Side-chain swaps in a minibinder against a Prevotellaceae MHC class I antigen

The target, a Prevotellaceae protein annotated as an MHC class I antigen and possibly just one domain of it, had this sequence: MNTTENRTSIARYIWRIFQHSVIPLSWGICFASVRTLSNGTEFHVQGFKMTGYVRVEYDEGSDTFTVTLTPDENQGNRKIIENVYLDNLISVIDGNVEYCENYETRVRQWLRKQAV

The 68-residue starting binder had this sequence: RRRRRRLRRLVRRLEELLEESPEIRREFGGWVPAAVPEVRERPGDPRALRRLRRLVEFVAEAVRRRRQ

Predicted starting complex, target first:
């Protein structure tokens, strides 16, 4: 079994999923933080609900993903979400990182601060 | 008015960045077809502007990283 090729393919596949949606664009992914893992990817985000690391790992046995959310130091507790499916991967991350009540208002407030 | 000026500036910056690095355009340019039309077609949608600004930031960092 070609573990190195499989590792690269899984991470690349996840990123292609992200690129087919506008939703991940709002997460504030830091390009320099993007890592390829043996079974997934990890990257830093700056969302309204969390600033920290998102790790997405494929579980071959269950054919599901595990999402690990690790806030930056002193900004919350690590959260592990198992049994995430391909078709709800983006919504699970978005709900924990970015989407909040009164989202459109929160975005408008953010844009006002960026107007300089 | 003001958002339209921001839109034009951000789109121009994004296009400049993608022209500078064919590798980045090939790898991440797929987001451009989704993000730019969204802003142009819905200029009053603040969510589209947040997405576009974040995309510019992401691509700018990617280009800078490749230069190193």
């Amino acid at each position: 079994m070609n573990t190195t090729e499989n590792r690269t393919s899984i991470a690349r596949y996840i990123w292609r999923i992200f690129q087919h949606s506008v939703i991940p664009l709002s997460w504030g992914i830091c390009f320099a933080s993007v890592r390829t893992l043996s079974n997934g990817t990890e990257f830093h985000v700056q969302g309204f609900k969390m600033t920290g690391y998102v790790r997405v790992e494929y579980d071959e046995g269950s054919d599901t993903f595990t999402v690990t959310l690790t806030p930056d130091e002193n900004q919350g507790n690590r959260k592990i979400i198992e049994n995430v499916y391909l078709d709800n991967l983006i919504s699970v991350i978005d709900g924990n990182v970015e989407y909040c009540e009164n989202y459109e208002t929160r975005v408008r407030q953010w844009l006002r601060k960026q107007a300089v | 008015r003001r958002r339209r000026r921001r839109l034009r500036r951000l789109v121009r910056r994004l296009e400049e960045l993608l022209e500078e690095s064919p590798e980045i355009r090939r790898e991440f340019g797929g987001w451009v077809p989704a993000a730019v039309p969204e802003v142009r077609e819905r200029p009053g949608d603040p969510r589209a502007l947040r997405r576009l600004r974040r995309l510019v930031e992401f691509v700018a960092e990617a280009v800078r990283r490749r230069r190193q």

The site was largely helical and spanned two neighboring areas of the target. The binder's second helix lay against target Trp15, Phe18, Gln19 and Leu25. Its third helix ran from target Tyr103, Val107, Trp110 and Leu111 to the loop carrying Ile29 and Phe31. All structures and binding effects described here were computed, and none has been tested by experiment.

Each round swapped one or more binder residues in the working design, the best-ranked sequence up to that point, and was compared with it.

The first round, Arg51Met in the third helix, ranked worse. Methionine touched the same target residues as arginine had, Val22, Leu25 and Ser26, so the local contacts did not explain the decline. Elsewhere some contacts formed and others lapsed, including one between binder Phe58 and target Ile29. The starting sequence remained the working design.

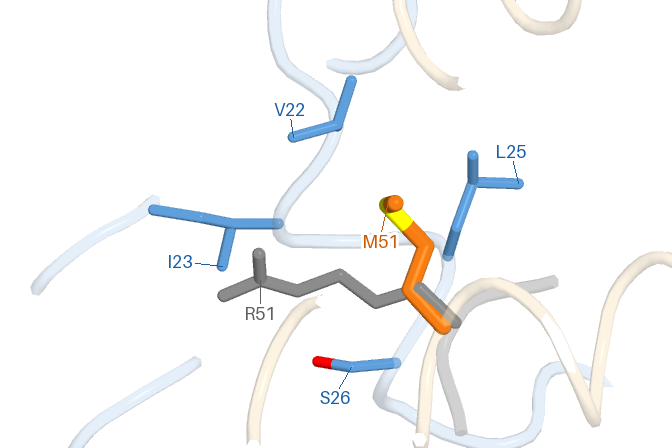
Arg51Met beside target Val22, Ile23, Leu25 and Ser26, with the old side chain in gray, the new one in orange and the target's residues in blue. Throughout, dashed lines are the polar contacts of just the one model drawn; a bond that most other predictions lack is treated as absent in the text.

Arg65Ile, near the end of the third helix, was predicted to boost binding. Arginine had rested against target Phe31, and isoleucine kept that contact while also reaching Ala32. A branched hydrocarbon probably suited this nonpolar patch better than a flexible, charged side chain. Ile65 entered the working design.

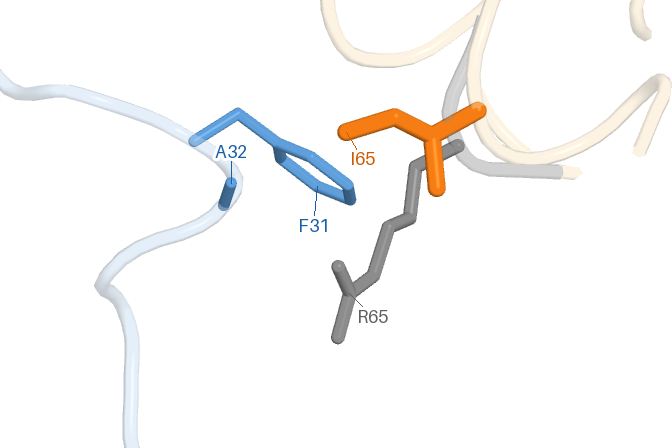
Arg65Ile with target Phe31 and Ala32.

Phe58Glu, in the same helix, ranked worse. Phenylalanine had lain against target Ile29 and Phe31. Glutamate still met both and added Gly28, but it put a charge in hydrophobic surroundings, where shedding water was likely costly. Binder Glu61 also lost its hold on target Phe31, including a hydrogen bond to the backbone. Phe58 was retained.

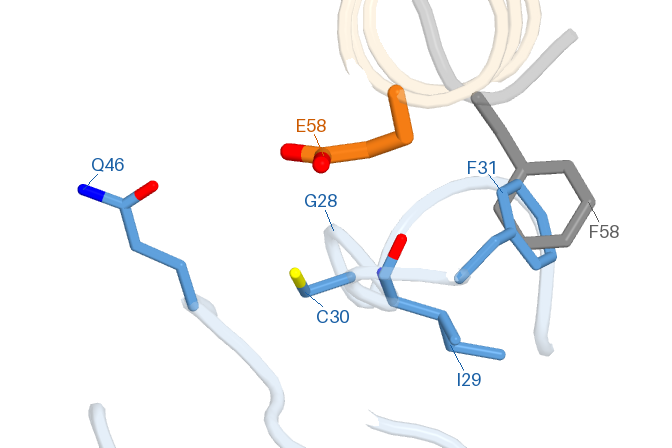
Phe58Glu near target Gly28, Ile29, Cys30, Phe31 and Gln46.

Arg66Val left the ranking essentially unchanged. Arginine had only grazed target Phe31, and valine made no lasting contact, which suggested that this end of the third helix contributed little beyond position 65. A salt bridge appeared between binder Glu27 and target Arg12 without evident benefit. The swap was not kept.

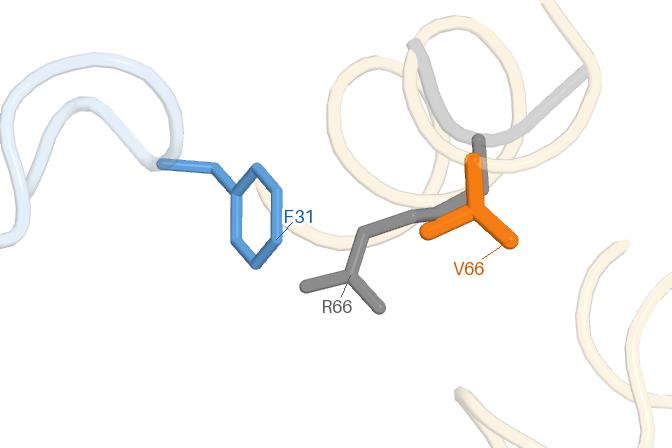
Arg66Val next to target Phe31.

Phe58Ser/Ile65Pro was predicted to diminish binding sharply. Serine hydrogen-bonded to the backbone of target Ile29 and still touched Phe31, but offered far less nonpolar surface than the ring it replaced. Proline lost isoleucine's contacts with target Phe31 and Ala32 and may have distorted the third helix. Either swap could have been responsible, and both were dropped.

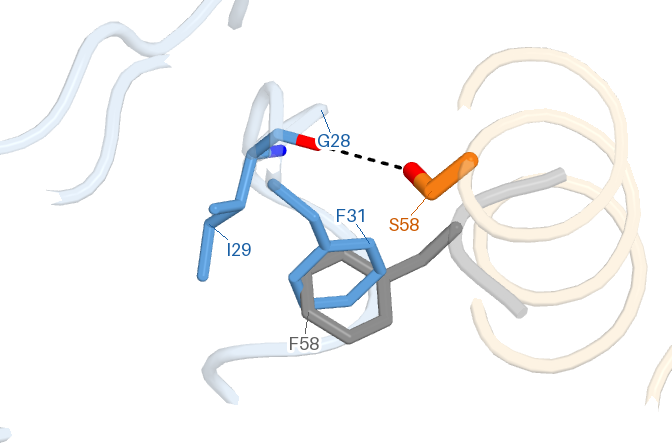
Phe58Ser with target Gly28, Ile29 and Phe31.

Ala35Lys, in the second helix, ranked about the same. Alanine had skimmed target Val22 and Leu25, and lysine came only loosely near His20 and Val22. The longer side chain apparently found room but no firm partner, and Ala35 stayed.

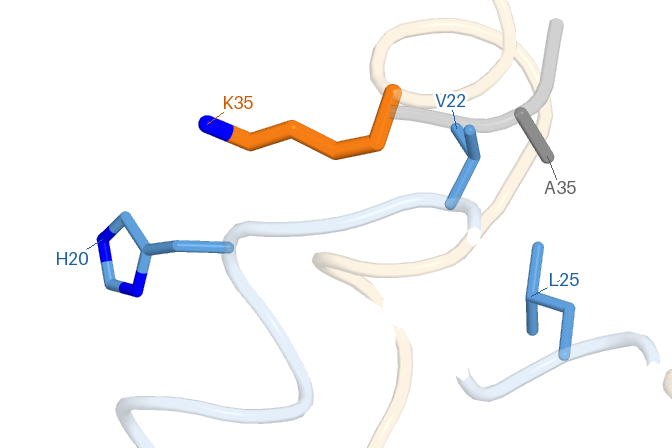
Ala35Lys near target His20, Val22 and Leu25.

At the neighboring position, Ala34Leu ranked better. Alanine had made only slight contact with target Val22, whereas leucine settled against His20 and Ser21. Its extra bulk probably covered surface that a methyl group could not reach. Leu34 joined Ile65 in the working design.

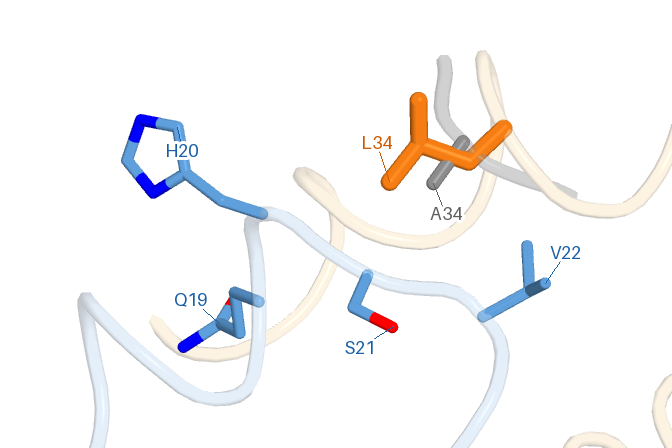
Ala34Leu alongside target Gln19, His20, Ser21 and Val22.

Pro46Gln, at the start of the third helix, had no clear effect on predicted binding. Proline had sat against target Glu104, Val107 and Arg108, while glutamine kept Arg108 and reached Leu111. One set of contacts on that target helix seemed to substitute for the other. The working design kept Pro46.

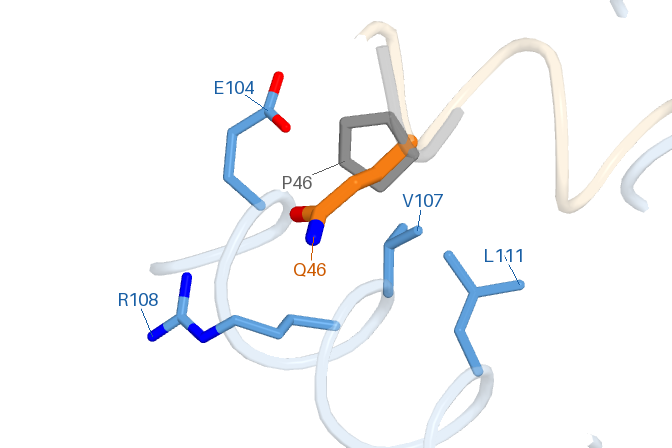
Pro46Gln with target Glu104, Val107, Arg108 and Leu111.

Gly30Leu/Leu34Ser, both in the second helix, ranked worse. Leucine at 30 met target Arg16 and Gln19, where glycine had hardly touched Gln19. Serine at 34 gave up the contacts with target His20 and Ser21 and only brushed Gln19 and Val22. The result fitted a preference for bulk at 34, although Leu30 was not tested alone and may have contributed. Neither swap was carried forward.

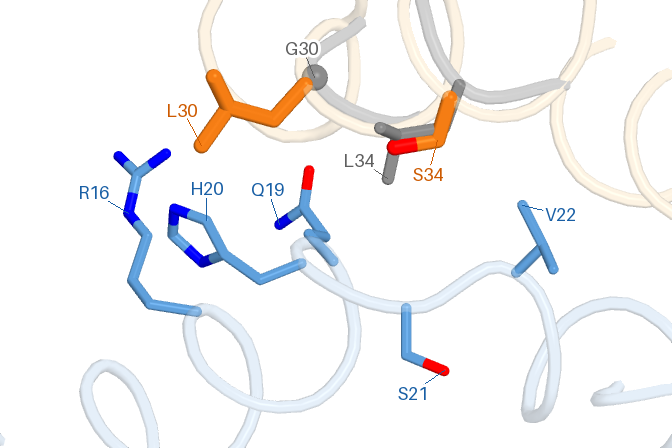
Gly30Leu/Leu34Ser near target Arg16, Gln19, His20, Ser21 and Val22.

With Trp31Gln/Glu61Ala, the design ranked far worse. In the second helix, tryptophan had nestled among target Trp15, Phe18, Gln19 and Leu25 and hydrogen-bonded to the backbone of Phe18 and Ser21. Glutamine retained only faint contact with Gln19 and Leu25. In the third helix, alanine lost Glu61's hydrogen bond to the backbone of target Phe31 and most of its contact there. Both areas lost support together, so the blame could not be divided, and the pair was discarded.

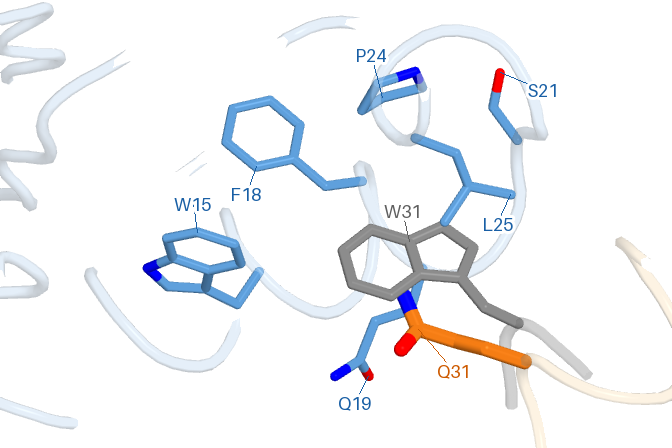
Trp31Gln among target Trp15, Phe18, Gln19, Ser21, Pro24 and Leu25.

Arg47Ile, early in the third helix, made no appreciable difference to the ranking. Both side chains leaned on target Tyr103, suggesting that this contact did not depend on a positive charge. Binder Pro46 lost touch with target Val107. The working design was unchanged.

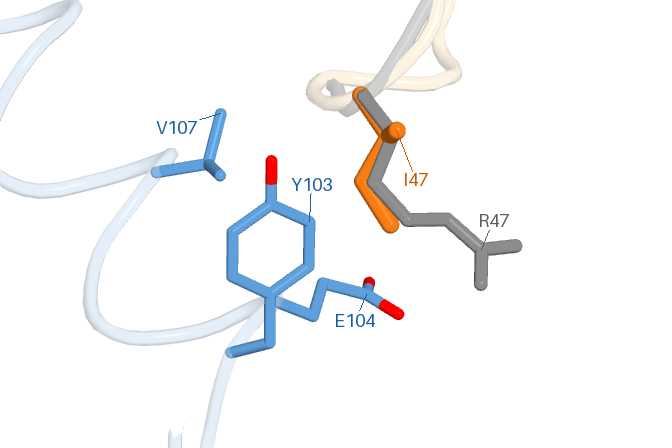
Arg47Ile beside target Tyr103, Glu104 and Val107.

Arg47Asn/Leu55Gly was predicted to boost binding. Asparagine preserved the contact with target Tyr103, while glycine, further along the third helix, gave up most of leucine's contact with Leu25. Binder Arg50 lay closer against target Glu98, and binder Arg54 took over from it in hydrogen-bonding to the backbone of Ser26. Smaller residues may have let the helix settle differently, but the contacts gave no clear explanation and neither swap could be credited alone. Both entered the working design.

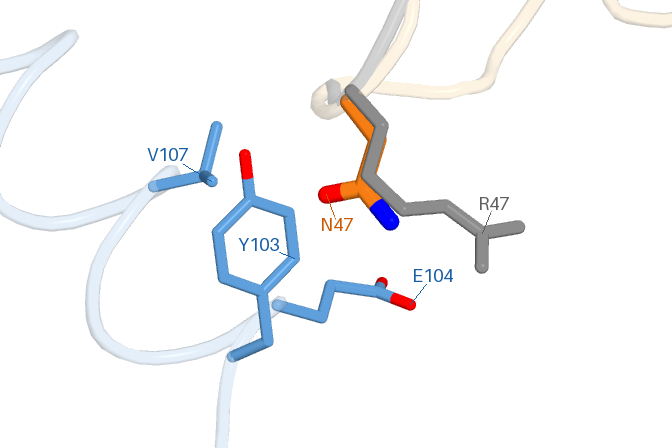
Arg47Asn beside target Tyr103, Glu104 and Val107.

Ala35Tyr/Arg50Lys ranked far worse, and the binder could no longer be placed reliably on the target. Ala35 had been only marginally near target Val22. Arg50, in the third helix, had lain against target Phe48, Val107 and Trp110 and formed a salt bridge with Glu98. Lysine has the same charge but lacks arginine's flat guanidinium group, which suits aromatic neighbors. A bulky ring at 35 might also have interfered, even though lysine had been tolerated there. The cause remained unresolved and both swaps were dropped.

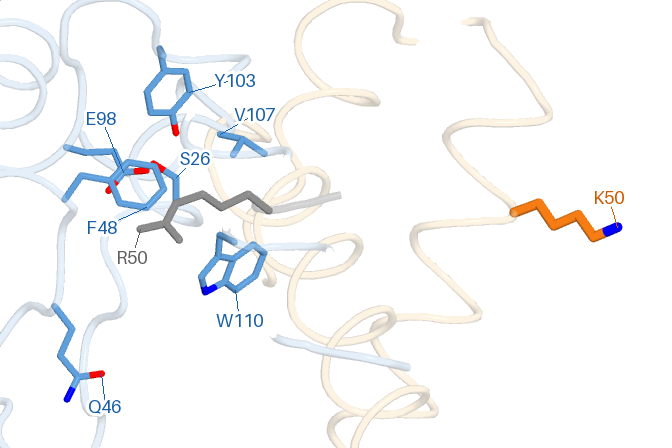
Arg50Lys, with the variant laid onto the earlier design's pose, near target Phe48, Glu98, Tyr103, Val107 and Trp110.

Pro46Gly was predicted to diminish binding. Proline's contacts with target Glu104 and Arg108 disappeared, and the binder shifted, rearranging the second helix's hydrogen bonds to target Gln19. Because glutamine had been tolerated here in an earlier design, the likelier problem was the absence of a side chain, or glycine's flexibility, rather than a strict need for proline. Pro46 was retained.

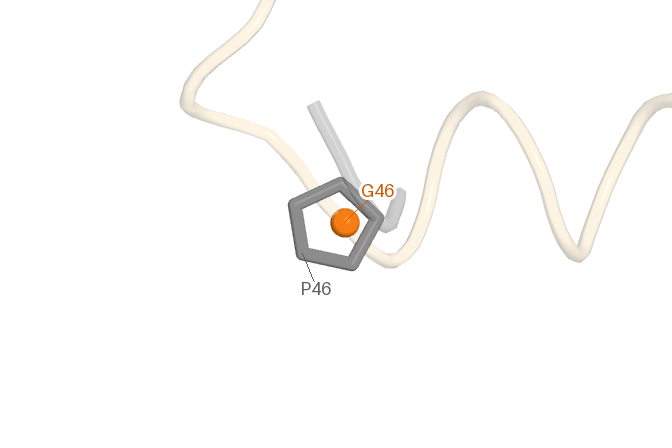
Pro46Gly, with the old binder laid onto the new pose and no target residue close enough to be drawn.

Trp31Met ranked far worse. Methionine still touched target Trp15 and Leu25 and reached Pro24 and Phe31, but it lost Phe18, Gln19 and the hydrogen bonds to the target backbone. The binder moved, and its Leu34 came away from target Ser21. This single swap indicated that hydrophobicity was not enough at 31. Together with the glutamine variant, it suggested a need for tryptophan's broad ring, perhaps with its hydrogen-bonding NH. Trp31 stayed.

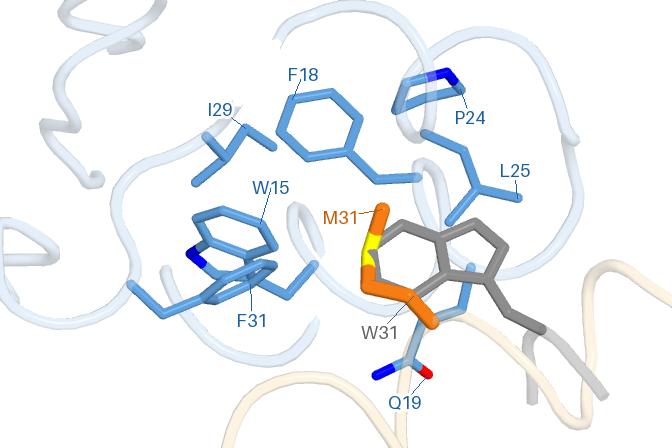
Trp31Met among target Trp15, Phe18, Gln19, Pro24, Leu25, Ile29 and Phe31.

For Arg53Val, in the third helix, predicted binding held about level. Arginine had touched target Trp110 and Gln114, and valine kept only Trp110. Neither the charge nor the longer reach appeared to matter much, and the swap was not adopted.

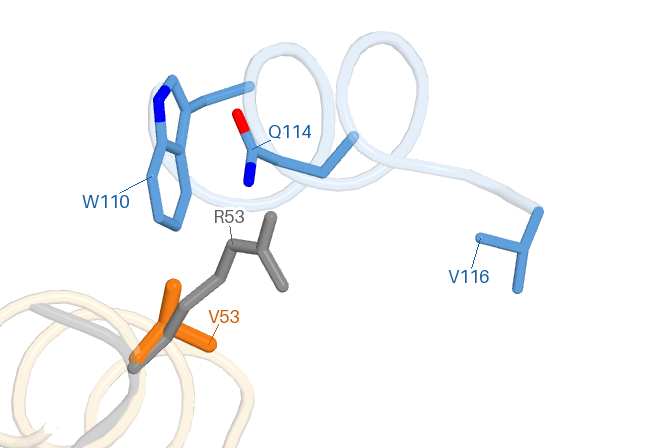
Arg53Val near target Trp110, Gln114 and Val116.

Phe28Val/Asn47Phe ranked worse. In the second helix, phenylalanine at 28 had spanned target Trp15 and Phe31, whereas valine reached only Phe31. The new ring at 47 met target Ile23 and Tyr99 in place of Tyr103. The binder shifted, and the backbone of its Glu27 and Gly30 lost hydrogen bonds to target Gln19. Lost bulk at 28 or added bulk at 47 could have caused this, and neither swap was kept.

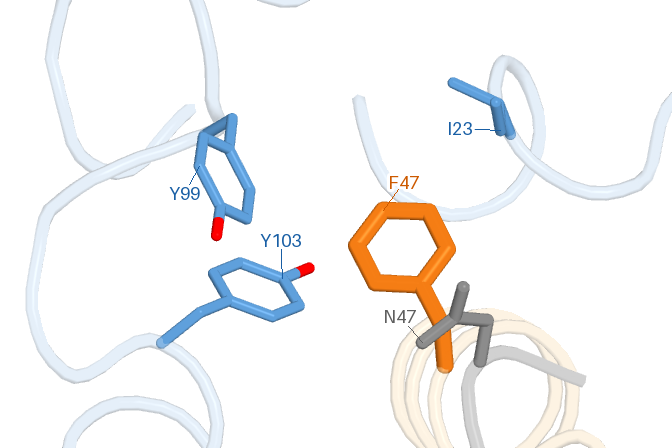
Asn47Phe, with the old binder laid onto the new pose, near target Ile23, Tyr99 and Tyr103.

The best design overall carried Ala34Leu/Arg47Asn/Leu55Gly/Arg65Ile. It ranked far better than the starting binder, and its interface was modeled with confidence.

Its sequence was: RRRRRRLRRLVRRLEELLEESPEIRREFGGWVPLAVPEVRERPGDPNALRRLRRGVEFVAEAVRIRRQ

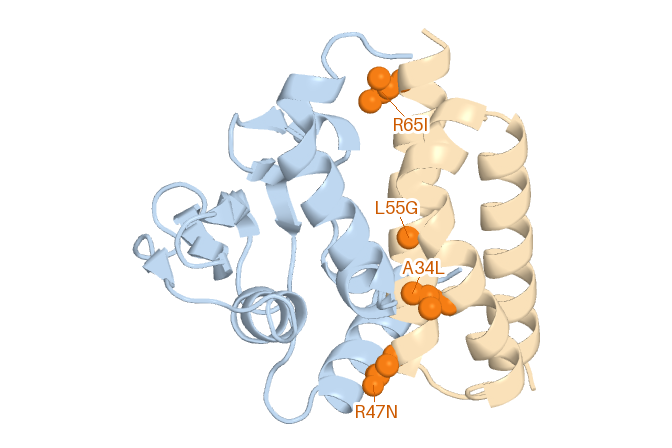
The whole final complex, with the target in pale blue, the binder in pale orange and the side chains that differ from the start as orange spheres.

Taken together, the predictions favored large aromatic side chains at two binder positions: tryptophan at 31, among target Trp15, Phe18, Gln19 and Leu25, and phenylalanine at 58, against target Ile29 and Phe31. They also favored aliphatic bulk beside these anchors, with leucine at 34 on target His20 and Ser21 and isoleucine at 65 on target Phe31 and Ala32. Binder Arg50, between target Glu98 and nearby aromatic rings, looked worth preserving, as did binder Phe28 and Glu61, although each was changed only in a paired swap. Asn47 and Gly55 were favored as a pair.

The predictions were indifferent to lysine at binder position 35, glutamine at 46, isoleucine at 47 and valine at 53 or 66. They argued against methionine at 31 or 51, glutamate at 58 and glycine at 46, and, on the weaker evidence of paired swaps, against glutamine at 31, serine at 34 or 58 and proline at 65.